The target is the Toprim domain of recombination protein RecR from Azorhizobium caulinodans.

Target sequence: SVLVVVAEVADLWALERANAINAKYHVLGGVLSPLDGVGPDDLNLTKLVERVGAGGVNEVILALGATVDAQTTAHYVTDLLRETGVKVTRLAHGVP

Starting antibody Fv, with heavy (HC) and light (LC) chains each numbered sequentially: VH: EVTLKESGPALVKPTQTLTLTCTFSGFSLSDSKVAVGWIRQPPGKALEWLANIYGSDKKLYNPSLKNRLTISKDTSKNQVVLTMTNMDPVDTATYYCARMSESNTDVWGQGTMVTVSS VL: DIQMTQSPSSLSASVGDRVTITCLASEDIIGYLAWYQQKPGKAPKLLIYAASTLQSGVPSRFSGSGSGTDYTLTISSLQPEDFATYYCQQYLSYPYTFGGGTKVEIK

Modelled complex:
Amino acid sequence: SVLVVVAEVADLWALERANAINAKYHVLGGVLSPLDGVGPDDLNLTKLVERVGAGGVNEVILALGATVDAQTTAHYVTDLLRETGVKVTRLAHGVP
Amino acid sequence: EVTLKESGPALVKPTQTLTLTCTFSGFSLSDSKVAVGWIRQPPGKALEWLANIYGSDKKLYNPSLKNRLTISKDTSKNQVVLTMTNMDPVDTATYYCARMSESNTDVWGQGTMVTVSS
Amino acid sequence: DIQMTQSPSSLSASVGDRVTITCLASEDIIGYLAWYQQKPGKAPKLLIYAASTLQSGVPSRFSGSGSGTDYTLTISSLQPEDFATYYCQQYLSYPYTFGGGTKVEIK
Repeated sequence: SVLVVVAEVADLWALERANAINAKYHVLGGVLSPLDGVGPDDLNLTKLVERVGAGGVNEVILALGATVDAQTTAHYVTDLLRETGVKVTRLAHGVP
Repeated sequence: EVTLKESGPALVKPTQTLTLTCTFSGFSLSDSKVAVGWIRQPPGKALEWLANIYGSDKKLYNPSLKNRLTISKDTSKNQVVLTMTNMDPVDTATYYCARMSESNTDVWGQGTMVTVSS
Repeated sequence: DIQMTQSPSSLSASVGDRVTITCLASEDIIGYLAWYQQKPGKAPKLLIYAASTLQSGVPSRFSGSGSGTDYTLTISSLQPEDFATYYCQQYLSYPYTFGGGTKVEIK
């Protein structure tokens, strides 16, 4: 199955309206942001790694946004998931 | 022009509470995308981050000092206050307040030397 | 905590020399790395942030590079005003730790 990773719950709602078939969602609760004091421990990353590691996820799509912080977060999550072997697709543009 | 200046006692006795005030100008901590932090430097030693306070009123503390530190702000006075309890001679250092912006910690105060001794 | 190991702890160099200072993080910090210059009795001054972005007003002879855990500050042609102590700092995850410093001295 496909797991779509979004930054906020509102992004989940926007994607739900697109009626993605066989997609499940993971909400990080933000993006890495030094200026807002948001580091890796403030994001729902441990549960993401557990979900992917438990199997049944064929692809992870990172839909985190186009900002520098969002792109940095996408890079961080890609590296975090590297040893799981899952296919990671990161969007260069934000969720419309 | 952005400036920050630290004020507080130069001498503190062991076990006392240190209160430092950072007075700044040229920016505001109301809802802005800036933060103010405290960093200290013992004589001849490396820098150590202590705490940040953000425009959102979020507060972060160095975990090694978390039970000793309190940071607060008064946005109407352009001030940030740091308190540090149970001072010890090992806490002798120059204490800096600094602004964090999109380019990280971009403006520093001149620092204030705090000596902890009997 | 993410530890920052800075090397060398000191070096001697002449005006005009190319100087390289390294900073090693104990974990991937994904470019959330800043470099500071500090002269005796003065507050630190930001030189580089985001690993490679030059702070406004900083001379172009300063540059930063690296990724992951390995980062480098380079001064392409050392000037008299560059003799100072340099610190790296990671700002990915609190506590926002600094390296031990590199003192650059006149040879």

All structures and changes in binding described here are computed predictions, not experimental observations.

What happens when HC Ser101 to Gly is combined with LC Tyr91 to Trp?

Result: Predicted affinity is much lower than for the starting design, which remains the incumbent, the best design so far. Originally, LC Tyr91 rests against target Pro34, while HC Ser101 only grazes target Leu35. The candidate cannot be placed reliably on the target. A bulkier ring or a more flexible loop could be responsible, but the two effects cannot be separated.

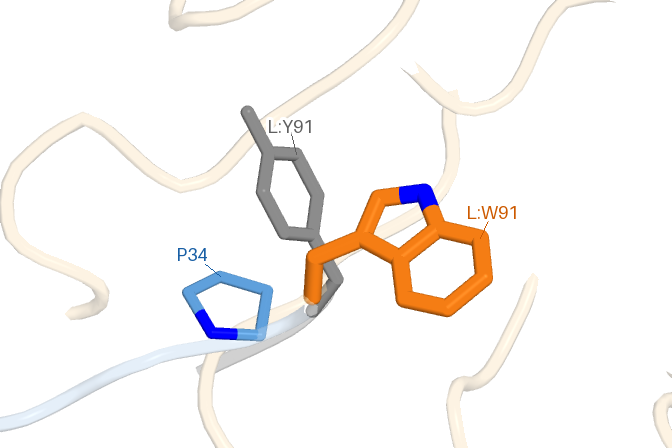
LC Tyr91 to Trp beside target Pro34, with the old side chain gray, the new one orange and the target blue. Only one of the repeated predictions is pictured each time, with dashes for its possible hydrogen bonds; some don't hold up in repeat predictions, and the text doesn't count them.

How does LC Tyr32 to Trp fare?

Result: The replacement is predicted to be neutral, and the incumbent stays. Tryptophan keeps this CDR-L1 position's contacts with target Leu32, Pro34 and Thr72 and adds Ser33. HC Met100 and HC Glu102 also pick up contacts. There appears to be room for a larger aromatic ring, but touching more of the target does not automatically improve a design.

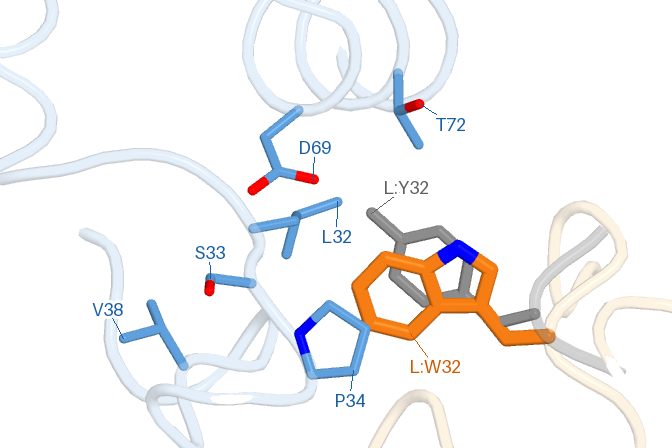
LC Tyr32 to Trp among target Leu32, Ser33, Pro34 and Thr72.

What does HC Lys58 to Ala do?

Result: This candidate comes out far behind in the prediction. The lysine, in CDR-H2, donates a hydrogen bond to the backbone of target Gly37. Alanine's methyl group cannot do so, and no dependable binding arrangement emerges, suggesting that the bond helps hold this orientation.

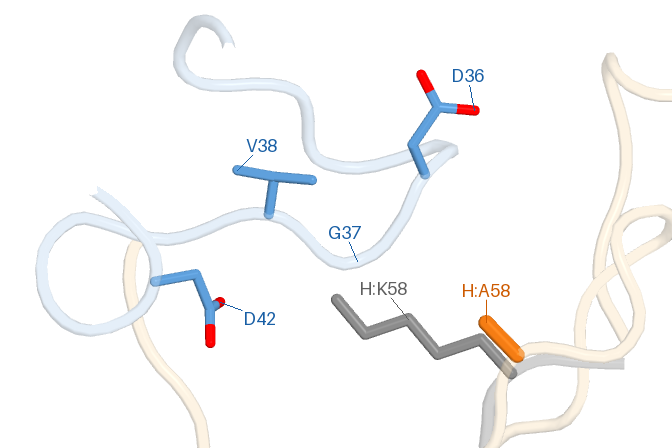
HC Lys58 to Ala near target Asp36, Gly37, Val38 and Asp42.

What is the effect of LC Leu92 to Phe?

Result: It is predicted to be beneficial, and the candidate becomes the incumbent. Leucine at this CDR-L3 position lies against target Leu32 and Pro40. Phenylalanine retains both and also reaches target Tyr76, so its broad ring probably covers this hydrophobic patch more fully. Elsewhere, LC Ser93 meets target Pro40 and HC Glu102 meets target Leu35, although LC Tyr32 loses target Leu32.

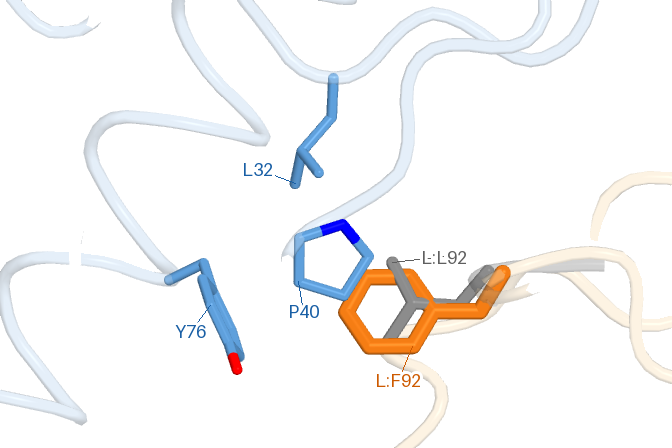
LC Leu92 to Phe with target Leu32, Pro40 and Tyr76.

With LC Phe92 carried forward, what follows from HC Ser101 to Val?

Result: The replacement is predicted to be strongly deleterious. Like serine, valine makes only glancing contact with target Leu35, while its CDR-H3 neighbour HC Glu102 loses contact with that leucine. The branched side chain may disturb the loop, though the contacts explain little of so large a drop.

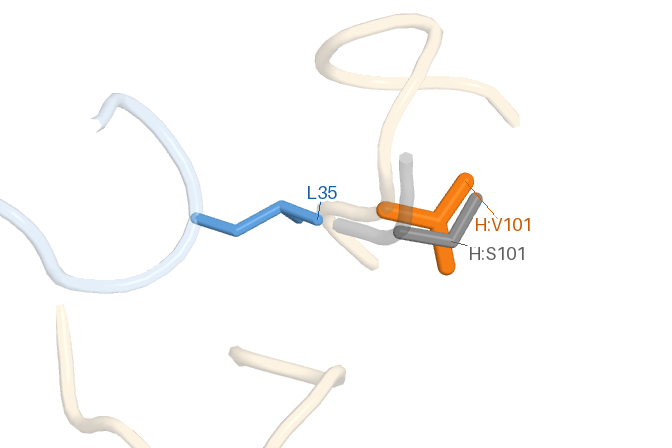
HC Ser101 to Val beside target Leu35.

How does the design respond to HC Tyr54 to Arg?

Result: Predicted affinity is lower. The CDR-H2 tyrosine lies across target Leu35, Asp36 and Gly37. Arginine forms a salt bridge with Asp36 but no longer covers Gly37. HC Lys58 also loses its backbone hydrogen bond, and HC Glu102 ends up near the similarly charged target Asp69. The new charge pair apparently does not repay these disturbances.

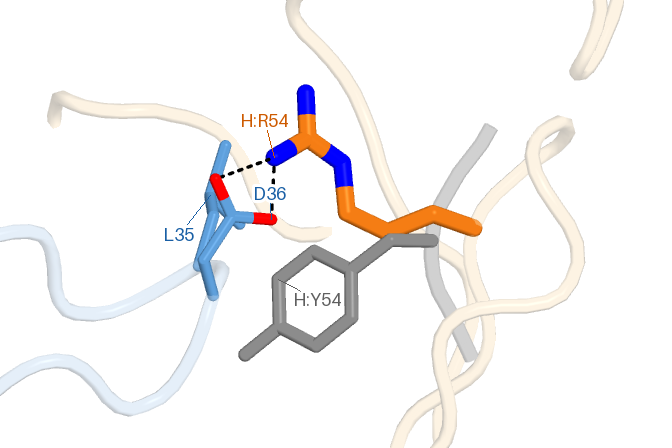
HC Tyr54 to Arg near target Leu35 and Asp36, with the old binder overlaid on the new pose.

What if HC Tyr54 to Arg comes with LC Tyr94 to Ser?

Result: The pair falls far behind the incumbent in the prediction. Arginine again pairs with target Asp36, with much the same changes around it. Neither tyrosine nor serine at LC position 94 touches the target consistently, yet this candidate fares worse than arginine alone. The ring may support the neighbouring binder loops.

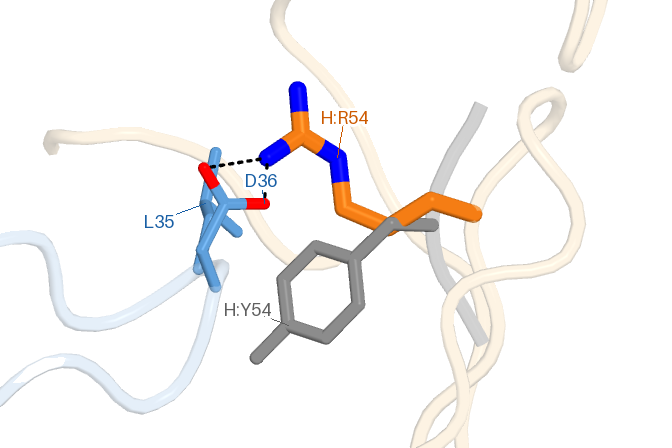
HC Tyr54 to Arg by target Leu35 and Asp36, with the earlier binder superimposed on the new pose.

And if HC Tyr54 to Arg is paired with HC Lys58 to Ala?

Result: The combination is predicted to be severely damaging. The salt bridge to target Asp36 forms, but alanine makes no lasting contact where lysine bonded to target Gly37, and LC Ser93 leaves target Pro40. A new hydrogen bond from LC Tyr32 to target Asp69 does not rescue it. Since arginine alone costs less, the lysine seems useful even without its backbone bond.

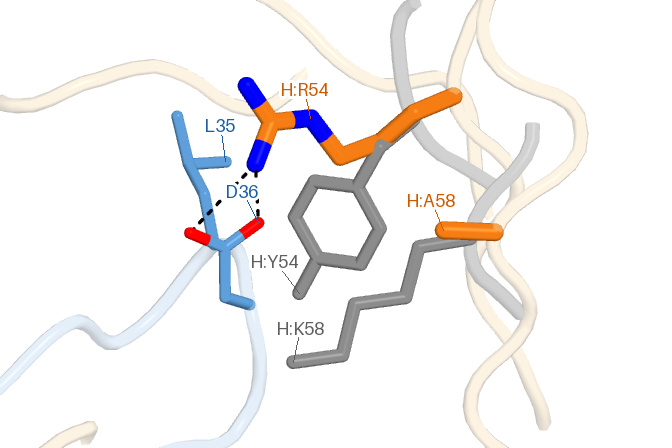
HC Tyr54 to Arg and HC Lys58 to Ala near target Leu35 and Asp36, with the old binder laid over the new pose.

What comes of HC Leu60 to Arg together with LC Phe92 to Leu?

Result: Predicted affinity is about unchanged, so the incumbent stands. HC Leu60 simply touches target Gly37, whereas arginine hydrogen-bonds to that backbone and forms a salt bridge with target Asp42. HC Lys33 also pairs with target Asp36, while HC Lys58 loses its bond and LC Leu92 gives up target Tyr76. Because leucine is the less favored residue at LC position 92, the tie suggests that arginine offsets a loss.

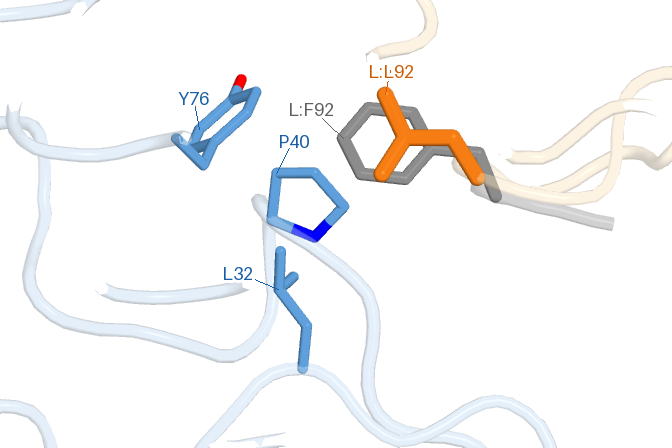
LC Phe92 to Leu with target Leu32, Pro40 and Tyr76.

How do HC Tyr54 to Phe, HC Leu60 to Arg and LC Phe92 to Leu perform together?

Result: They come out behind in the prediction. Arginine again engages target Gly37 and Asp42, and leucine again misses target Tyr76. The only difference from the previous candidate is the missing hydroxyl at HC position 54, which points to a preference for tyrosine. The ring's contacts do not show why, since phenylalanine still covers target Leu35, Asp36 and Gly37.

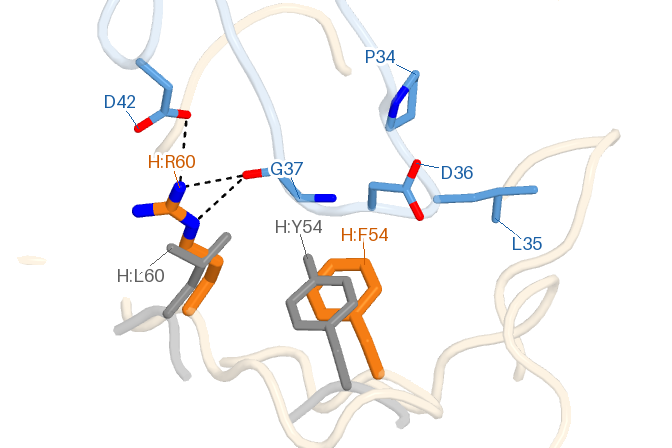
HC Tyr54 to Phe and HC Leu60 to Arg around target Leu35, Asp36, Gly37 and Asp42.

Where do HC Glu102 to Phe and LC Phe92 to Leu lead?

Result: Predicted affinity is far lower. In the incumbent, HC Glu102 leans on target Leu35 and LC Phe92 covers the patch around target Pro40. The candidate's placement is too uncertain to assign contacts. Restoring leucine alone would merely recreate the starting design, so the bulky ring in CDR-H3 probably adds to the damage.

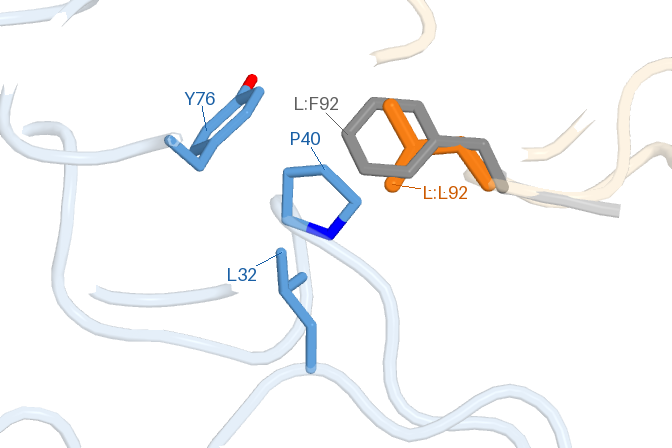
LC Phe92 to Leu near target Leu32, Pro40 and Tyr76.

What about HC Asp31 to Thr, HC Leu60 to Arg and HC Met100 to Leu?

Result: This candidate comes out ahead in the prediction, and all three replacements enter the incumbent. Arginine bonds to the backbone of target Gly37 and pairs with target Asp42, this time with LC Phe92 retained. HC Leu100 contacts target Leu35 where methionine contacted Pro34, and HC position 31 has no stable contact before or after. HC Lys58 and LC Tyr94 also settle against target Gly37. Arginine is a plausible contributor on this acidic surface, but its share is not isolated.

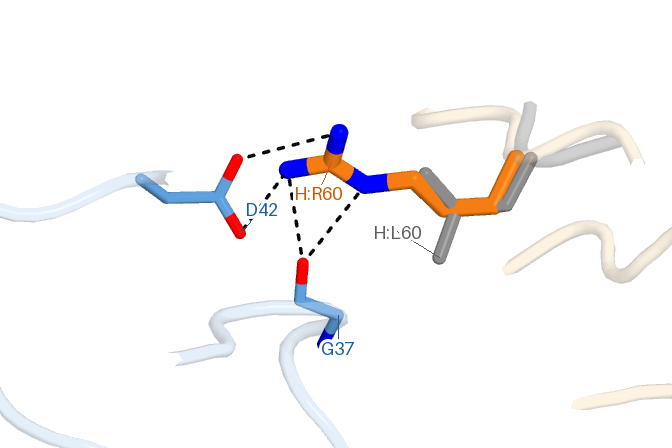
HC Leu60 to Arg with target Gly37 and Asp42.

How does this incumbent take HC Ser101 to Thr?

Result: The replacement is predicted to be deleterious. Threonine, like serine, just brushes target Leu35, while HC Lys58 trades its packing against target Gly37 for a hydrogen bond to the backbone of target Asp36. The hydroxyl is preserved, so the extra methyl group may fit poorly within the loop.

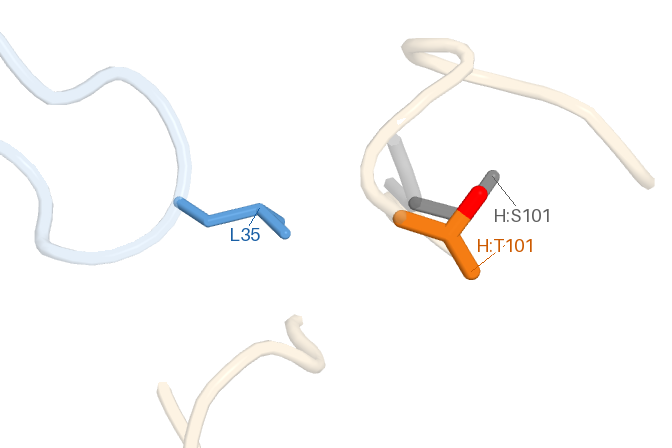
HC Ser101 to Thr beside target Leu35.

What does HC Ser101 to Leu bring?

Result: Predicted affinity falls steeply. Serine's marginal contact with target Leu35 gives way to a complex that cannot be modelled with confidence. Taken with valine and threonine, this suggests that the position has little tolerance for larger side chains, even with a hydrophobic target residue nearby.

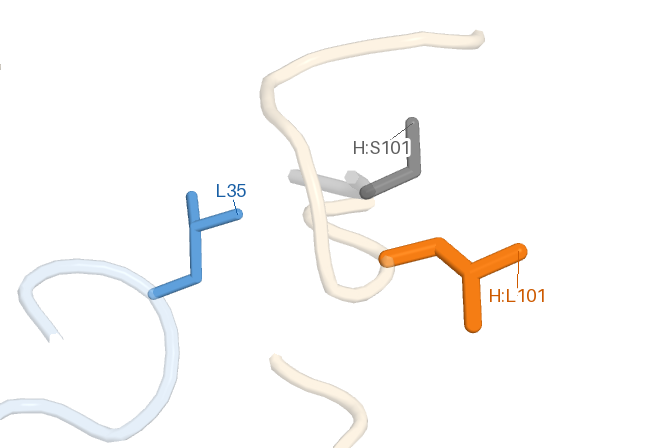
HC Ser101 to Leu next to target Leu35.

What happens with HC Tyr54 to Phe, HC Arg60 to Leu and LC Phe92 to Leu?

Result: The set is predicted to be damaging. HC Phe54 keeps the tyrosine's packing partners, but HC Leu60 can neither hydrogen-bond to target Gly37 nor pair with target Asp42, and LC Leu92 falls short of target Tyr76. Losing both polar and hydrophobic contacts fits the outcome, without singling out one replacement.

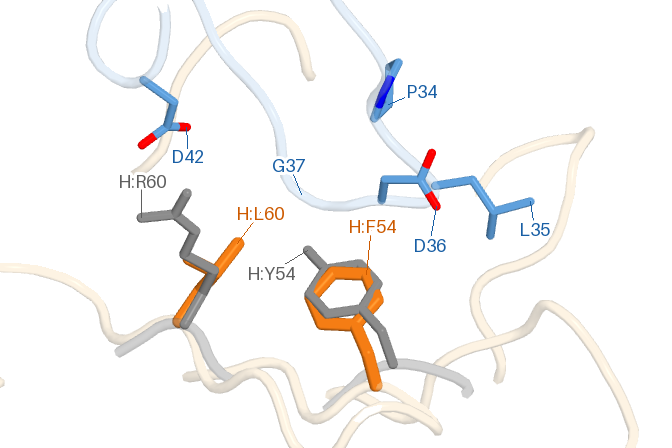
HC Tyr54 to Phe and HC Arg60 to Leu around target Leu35, Asp36, Gly37 and Asp42.

How does HC Asn104 to Gly fare alongside LC Tyr94 to Phe?

Result: The pair is predicted to be advantageous and is carried into the incumbent. Neither residue at HC position 104 makes sustained contact with the target, and LC Phe94 sits against target Gly37 as tyrosine did. HC Lys58 gains a hydrogen bond to the backbone of target Asp36. Glycine's flexibility or the loss of the hydroxyl might let the loops settle, but the direct contacts do not explain the gain.

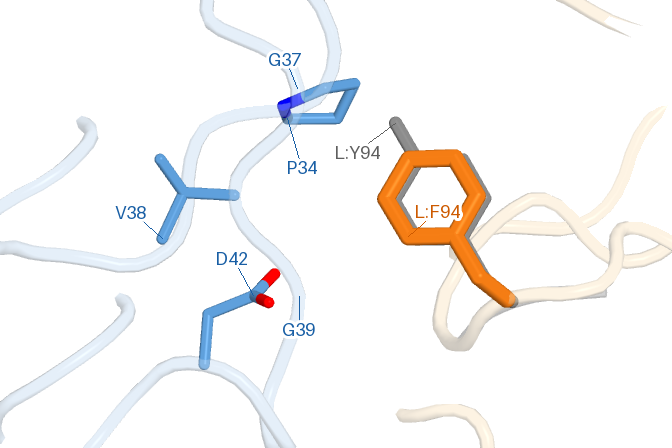
LC Tyr94 to Phe near target Pro34, Gly37, Val38, Gly39 and Asp42.

What is the combined effect of HC Tyr54 to Arg, HC Lys58 to Asn and LC Tyr32 to Phe?

Result: They are predicted to be tolerated, roughly tying with the incumbent, which is kept. The binder shifts on the target. HC Arg54 bonds to the backbone of target Leu35 and pairs with Asp36, HC Asn58 loses the lysine's backbone bonds, and LC Phe32 adds target Leu32. HC Arg60 leaves target Gly37 and Asp42 for the backbone of Pro34, while HC Lys33 engages target Ser33 and Asp69. This alternative network may explain why changes at HC positions 54 and 58, costly earlier, are absorbed here.

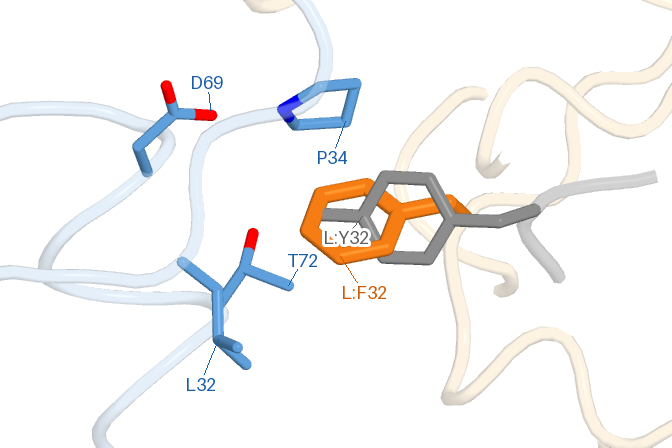
LC Tyr32 to Phe among target Leu32, Pro34, Asp69 and Thr72.

The best design overall comes out far ahead of the start in the prediction, with a confidently modelled interface. It carries HC Asp31 to Thr, Leu60 to Arg, Met100 to Leu and Asn104 to Gly, plus LC Leu92 to Phe and Tyr94 to Phe.

Final sequence: VH: EVTLKESGPALVKPTQTLTLTCTFSGFSLSTSKVAVGWIRQPPGKALEWLANIYGSDKKRYNPSLKNRLTISKDTSKNQVVLTMTNMDPVDTATYYCARLSESGTDVWGQGTMVTVSS VL: DIQMTQSPSSLSASVGDRVTITCLASEDIIGYLAWYQQKPGKAPKLLIYAASTLQSGVPSRFSGSGSGTDYTLTISSLQPEDFATYYCQQYFSFPYTFGGGTKVEIK

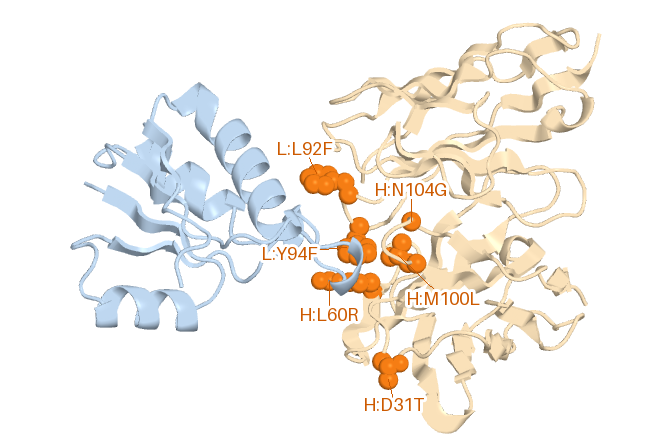
The whole final complex, with the target pale blue, the binder pale orange and side chains that differ from the start as orange spheres.

The predictions favor a binder that meets the target's stretch from Leu32 to Asp42 with two kinds of chemistry. Aromatic rings cover the hydrophobic parts: LC Tyr32 and LC Tyr91 sit against target Pro34, and LC Phe92, the only gain made by a single replacement, spans target Leu32, Pro40 and Tyr76. HC Tyr54 lies across target Leu35 through Gly37, with HC Leu100 and LC Phe94 adding nonpolar contact. Long, positively charged side chains serve the acidic residues and exposed backbone: HC Lys33 pairs with target Asp36, HC Lys58 bonds to the backbone of target Asp36 and Gly37, and HC Arg60 reaches target Gly37 and Asp42.

The predictions disfavor enlarging HC Ser101, cutting HC Lys58 down to alanine and, less directly, placing phenylalanine at HC position 102 or serine at LC position 94. At HC position 54 they prefer tyrosine to phenylalanine, and arginine breaks even only with other replacements and a shifted pose. An added salt bridge looks most useful when the surrounding packing and backbone hydrogen bonds survive.